Biochemist: The target is a guanylate kinase-like domain-containing protein from a Patescibacteria bacterium: MRLLISLSGRTGTQKDEILCELQRLTGVTRFARGETTKSIRHSDVRNVSWSHTKAAYEAMKTRGSFLWSTRYAGNDYGMSIDSLEFALANGRDELVIGLTSIVPSVAEQLQEAAESMKGGPVWYMPFYVLSAHESLMRRRWSTGLLYKDRRTPERLFEEKSWYQEARNSPVCFQFVRNNVSPEHTARRILHRLGIQPLS

The starting nanobody is: EVQLVESGGGLVQAGGSLRLSCAASGFILEISHAYWYRQAPGKEREWVAAINNMGRTQYADSVKGRFTISRDNSKNTVYLQMNSLKPEDTAVYYCNVKYAWNIRDLNNYWGQGTQVTVSS

Predicted complex (target, then binder):
Amino acid sequence: MRLLISLSGRTGTQKDEILCELQRLTGVTRFARGETTKSIRHSDVRNVSWSHTKAAYEAMKTRGSFLWSTRYAGNDYGMSIDSLEFALANGRDELVIGLTSIVPSVAEQLQEAAESMKGGPVWYMPFYVLSAHESLMRRRWSTGLLYKDRRTPERLFEEKSWYQEARNSPVCFQFVRNNVSPEHTARRILHRLGIQPLS
Amino acid sequence: EVQLVESGGGLVQAGGSLRLSCAASGFILEISHAYWYRQAPGKEREWVAAINNMGRTQYADSVKGRFTISRDNSKNTVYLQMNSLKPEDTAVYYCNVKYAWNIRDLNNYWGQGTQVTVSS
């Protein structure tokens, strides 16, 4: 059985910490690592991305190495088919879990890529981690009240649309709050997936 | 005791239809992922269709548009509706149900299989 779990969410939602807890609780050793031009200055051993120079990233793009490539906040982000295949290798008679982080706009491309893999089905499970403001916005939706996010920095302006992109996505994102701890959120994700964490 | 019992196999003419059933007992099907596999003589077992615990479905390219997997959780049963059958669909069809604890403990159950034979 092959599962691909993606987390999306705005800066400040602790999605990387939640991914680390998911890895710890499942024993997964293989991330579907993304490619980026963002500098990785402080990272734990569970870093979900490879950092490249802009020239190296463009060379990969020119070779057609990416399933998808996007740009936000002055940085490039993409994923190679090799990274996805590494994370999801073999899974007929075993449980294989791929973990990744994405921006919401590429979720459909990731689903199509996962569903095109040989060796049987891959179940793509996209999750969106709500910010505090987005949690309020979601609860007020049915009442017609508007809520403005006043905390978005200029470099994070592109993130303002991500909640709506996830809500409108054909891949049917599951929405979660990180209101207790990254571990609690990871355990709740696994519970929704029917996966008992390692003890 | 976990059991999977397939039924609905048999002989059918090309262009015909069959409905396979997989009745599960000894666990709750609702929390599991269900699969149909098939094995033709002299070939490796191949995946045909799948339905997850959330009701999403996937199909092998060879059966898309002809086969439909479904589940009835009230009857604890998985179905495979097979339409427009071809001689190439001749195989033993296996029900497979998976329920995971973690990466080390996949509960993986197989039925005994049911023969499907499509004559020209």

Structural biologist: All structures and binding effects here are computed predictions, not measurements.

Biochemist: Numbering each chain sequentially, what does the nanobody change R56E+W101A+I103L do?

Structural biologist: Binder R56 starts with a salt bridge to target E115 and a hydrogen bond to Y124's backbone. W101 pairs backbones with target Q196, and I103 touches T26, V28 and L95. The candidate ranks lower. L103 reaches target T26, L190, I195 and L198, but E56 and A101 make little contact. Charge reversal near E115 may contribute. The starting design remains the parent.

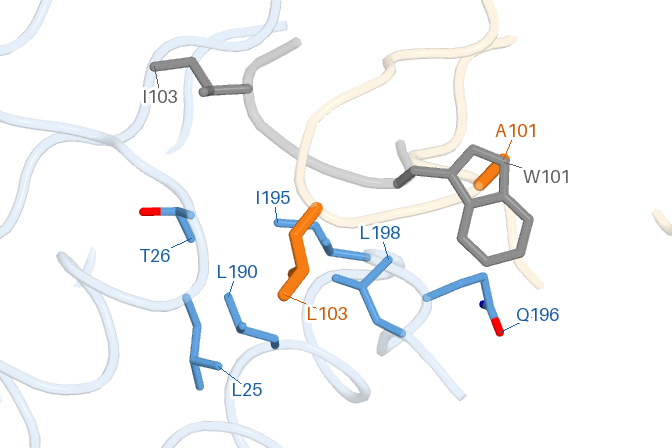
I103L and W101A near target T26 and Q196, with old side chains gray, new ones orange and target residues blue. Here and below, any dashes link polar atoms that lie close in one sampled model; some don't hold up in repeat predictions, and the text doesn't count them.

Biochemist: What about H33F+W101A+I103L?

Structural biologist: H33, in CDR1, touches only target M1. Predicted affinity increases, and this becomes the parent. F33 lies against target M1, L3, W123 and M125, while L103 meets T26, P197 and L198. Phenylalanine probably suits that hydrophobic patch, although this candidate also differs from the previous one in keeping R56.

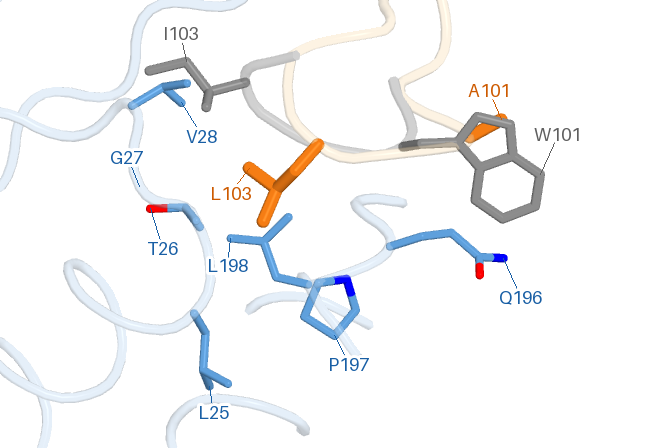
I103L and W101A beside target T26, Q196, P197 and L198.

Biochemist: And F33I+I51L+A100T?

Structural biologist: F33 covers that patch, I51 grazes target W123, and A100 sits loosely by L95 and I195. Predicted affinity falls. T100 gains contact with target I195 and L51 stays peripheral, but I33 misses L3 and M125. A branched side chain may cover less than the ring.

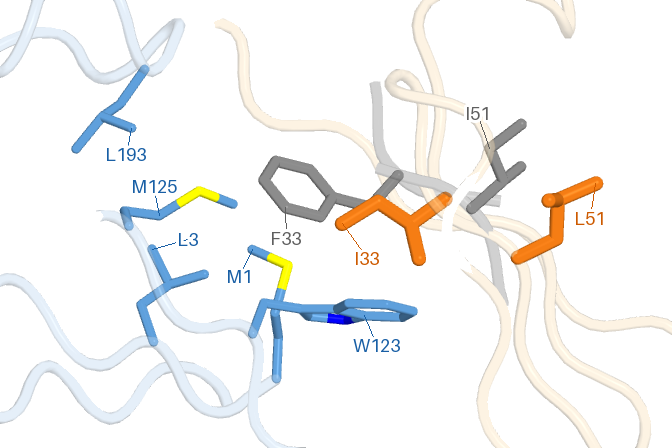
F33I and I51L with target M1, L3, W123 and M125.

Biochemist: How does N52V+A101N+L103S fare?

Structural biologist: Binder N52 rests against target W123 and M125, A101 skims Q196, and L103 contacts T26, P197 and L198. It ranks far worse. There is no reliable placement to read contacts from, so lost hydrophobic contact at binder position 103 is only a possible cause.

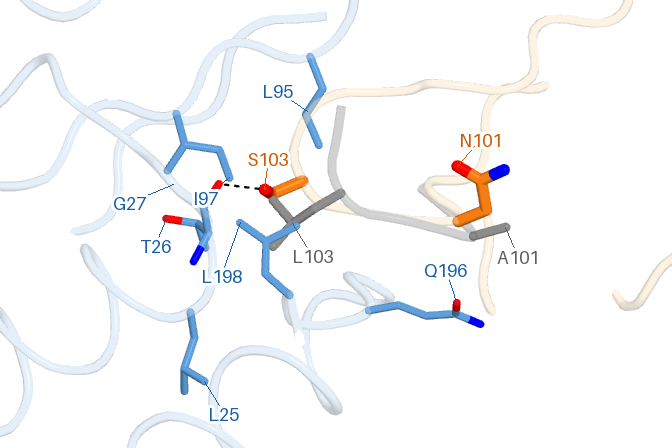
L103S and A101N with target T26, Q196 and L198.

Biochemist: What happens with K98Q+A100L+L103F, all in CDR3?

Structural biologist: K98 touches target M1, A100 makes only glancing contacts, and L103 lies by target T26, P197 and L198. Predicted affinity rises, making this the parent. Q98 hydrogen-bonds to the backbones of target M1 and R92. L100 nestles against target M1, L95 and I195 and pairs backbones with Q196. F103 spans target L25, R187, L190, I195 and P197. Fuller hydrophobic packing and new hydrogen bonds could both help, but their shares are inseparable.

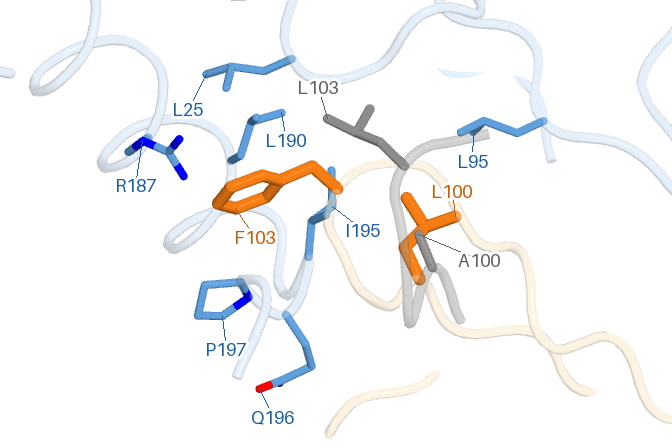
L103F and A100L among target L25, L95, L190 and I195.

Biochemist: What does N53L+M54F+F103L do?

Structural biologist: N53 hydrogen-bonds to target L193's backbone, M54 hardly reaches the target, and F103 holds the contacts just described. The candidate ranks lower. L53 and F54 both touch target L193, with F54 adding M125 and Q174, but L103 reaches only T26 and I195. The added packing may not repay losing the ring and the hydrogen bonds from binder N53 and R56 to the target backbone.

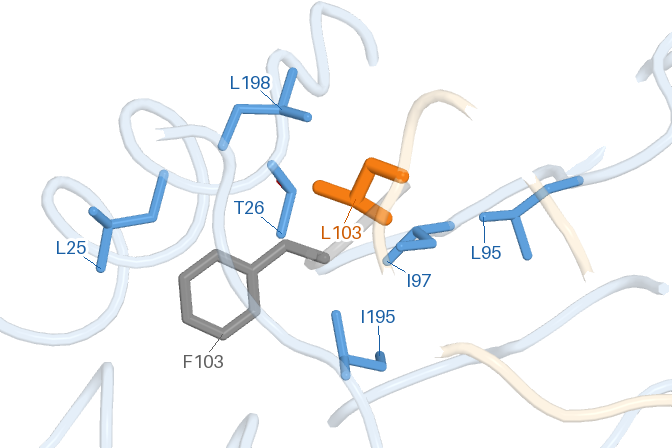
F103L near target L25, T26 and I195.

Biochemist: And R56H+L106S+N108Y?

Structural biologist: R56 bonds to target Y124's backbone, L106 leans on M1, E94 and L95, and N108 hydrogen-bonds to D93. Predicted affinity decreases sharply, and no dependable complex emerges. Disturbing these separate anchors together may be too much.

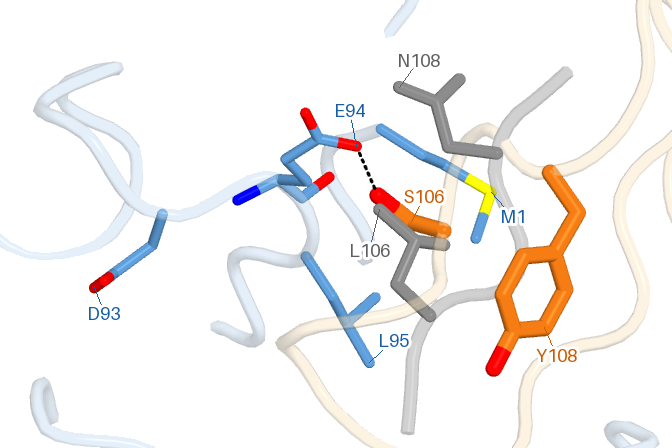
L106S and N108Y beside target M1, D93, E94 and L95.

Biochemist: How about I31M+L100S+L106I?

Structural biologist: Binder I31 is peripheral, while both leucines touch target M1 and L95. This ranks worse. M31 remains marginal. S100 retains contact with target I195 and bonds to Q196's backbone, and I106 keeps only L95. Neither reaches M1, suggesting that the leucines' size and shape matter there.

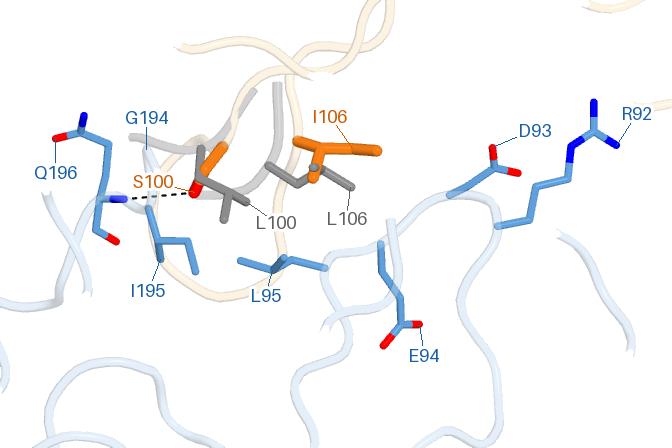
L100S and L106I with target E94, L95, I195 and Q196.

Biochemist: What comes of F33L+N52L+N102I?

Structural biologist: F33 and N52 share target W123, while N102 pairs backbones with Q196 and touches L198. Predicted affinity falls steeply. The nanobody's position is too uncertain for contacts to explain why.

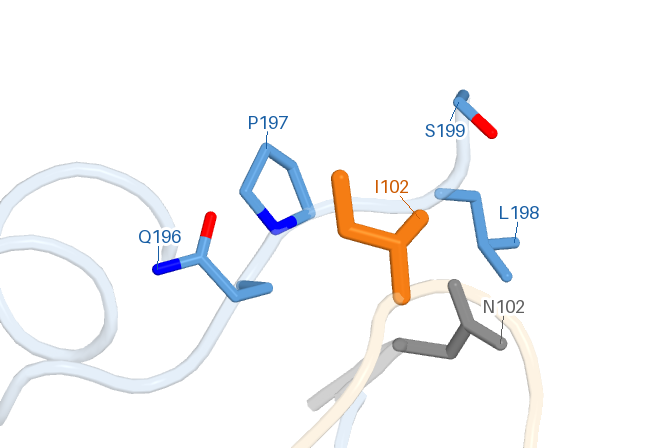
N102I alongside target Q196, P197 and L198.

Biochemist: And F33L+Y35H+R56K?

Structural biologist: Alongside F33 on its hydrophobic patch, Y35 touches target P121 and hydrogen-bonds to W123, and R56 bonds to Y124's backbone. The candidate ranks far lower, without a trustworthy binding arrangement. These changes look conservative, so exact shape may matter. F33L recurs from the previous candidate, but neither isolates it.

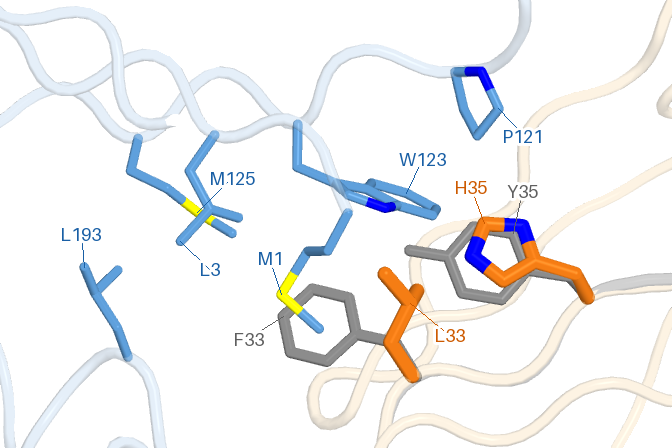
F33L and Y35H near target M1, P121 and W123.

Biochemist: What about F33H+T57L+L106Q?

Structural biologist: F33 and L106 both contact target M1 and nearby residues, whereas T57 only brushes W123. Predicted affinity decreases greatly. H33 keeps just M1, L57 adds little, and Q106 finds no stable partner. Binder N102 also loses its backbone bond to target Q196. More polar side chains seem poorly matched to the surface around M1.

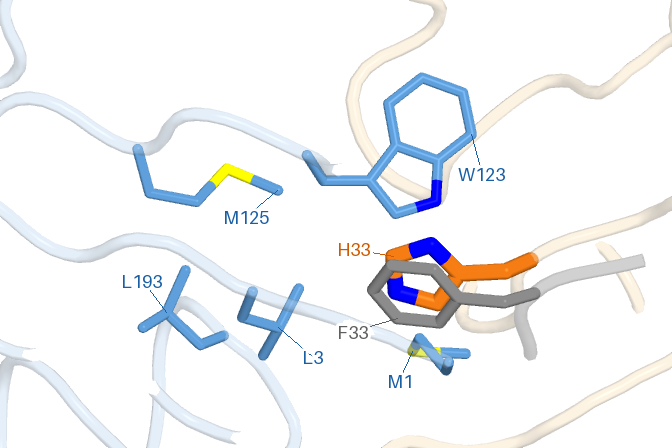
F33H with target M1, L3, W123 and M125.

Biochemist: How does N52H+L100A+F103V compare with the parent?

Structural biologist: N52 contacts target W123, and L100 and F103 share I195. It ranks much worse. H52 adds target M125, but A100 is left with faint contacts, and V103 shifts to T26, L95 and L198. N102's backbone bond goes again. Shrinking both hydrophobic residues probably loosens CDR3.

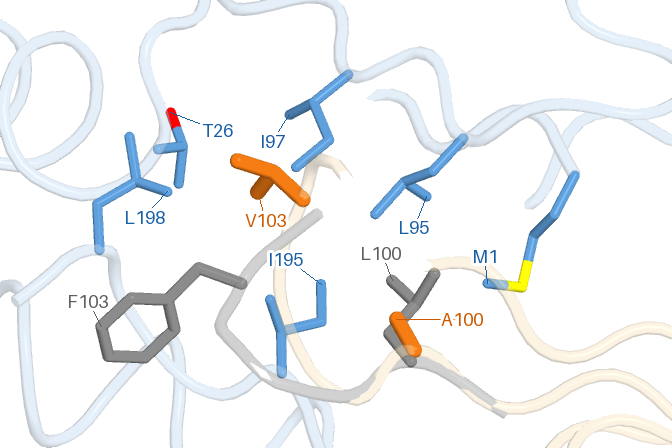
F103V and L100A among target M1, T26, L95 and L198.

Biochemist: And Q58R+L100G+F103I?

Structural biologist: Q58 touches target P121 and W123 and bonds to V122's backbone, while L100 and F103 hold CDR3 against I195. Predicted affinity falls a long way. R58 gains a salt bridge to target E115, yet G100 scarcely makes contact and I103 meets only V28. The new charge pair apparently cannot offset the lost packing.

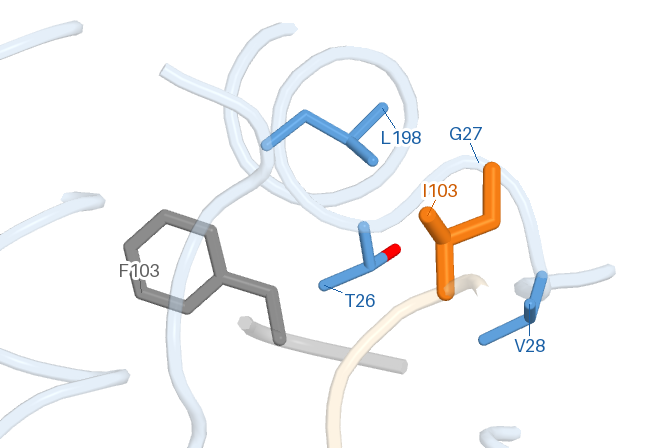
F103I near target T26, V28 and L198.

Biochemist: What does Y99S+F103I+L106P do?

Structural biologist: Y99 has no lasting target contact, F103 lies against target L25 and L190, and L106 against M1, E94 and L95. The candidate ranks lower. S99 stays unengaged, I103 touches target T26, V28, L95 and I195, and P106 largely lets go. Isoleucine seems an incomplete substitute for the ring, and proline may also constrain the loop.

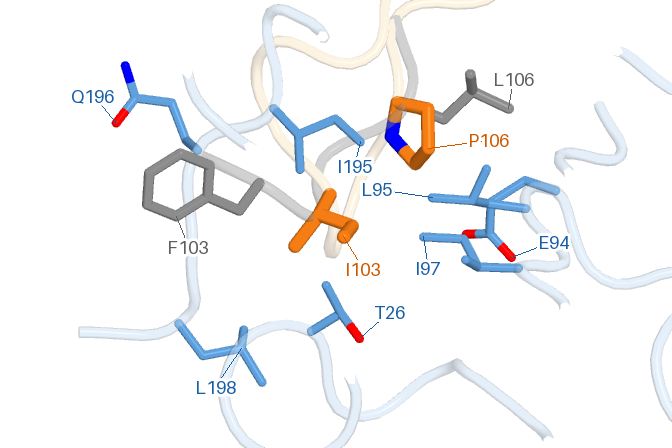
F103I and L106P with target T26, E94, L95 and I195.

Biochemist: And F33M+N53L+L100E?

Structural biologist: F33 covers the target's W123 patch, N53 bonds to L193's backbone, and L100 sits among M1, L95 and I195. It ranks far worse, and the modelled nanobody sits elsewhere. M33 and L53 meet target W50, and E100 forms a salt bridge with target R33. A charge in leucine's hydrophobic site plausibly disfavors the parent's arrangement.

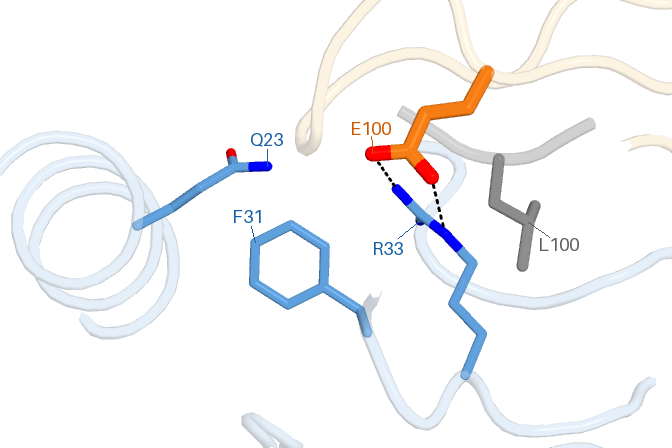
L100E with target Q23, F31 and R33.

Biochemist: Which design is best overall?

Structural biologist: The parent carrying H33F+K98Q+A100L+W101A+I103F relative to the start. It ranks far higher than the starting nanobody, with moderate confidence in its predicted interface.

Its sequence is: EVQLVESGGGLVQAGGSLRLSCAASGFILEISFAYWYRQAPGKEREWVAAINNMGRTQYADSVKGRFTISRDNSKNTVYLQMNSLKPEDTAVYYCNVQYLANFRDLNNYWGQGTQVTVSS

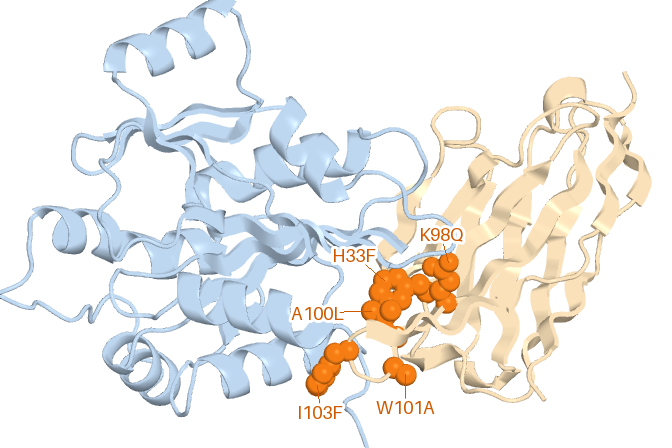
The final complex, with the target pale blue, the binder pale orange and side chains that differ from the start as orange spheres.

Biochemist: What does this target want from a binder?

Structural biologist: The predictions favor large hydrophobic side chains at the core of the interface. Binder F33 covers target M1, L3, W123 and M125. L100 and L106 share target M1 and L95, and F103 reaches the surface formed by target L25, L190, I195 and P197.

Around these, the favored design keeps hydrogen bonds, many to the target backbone: binder N53 to L193, R56 to Y124, Q58 to V122, Q98 to M1 and R92, and the main chain of L100 and N102 to Q196. Binder Y35 bonds to target W123, and N108 and W110 to D93.

Because the changes come in groups, each position's preference is an inference. Still, the predictions argue against replacing the phenylalanines at binder positions 33 and 103, shrinking or charging L100, or making L106 polar. A new contact elsewhere does not appear to pay for giving up that core.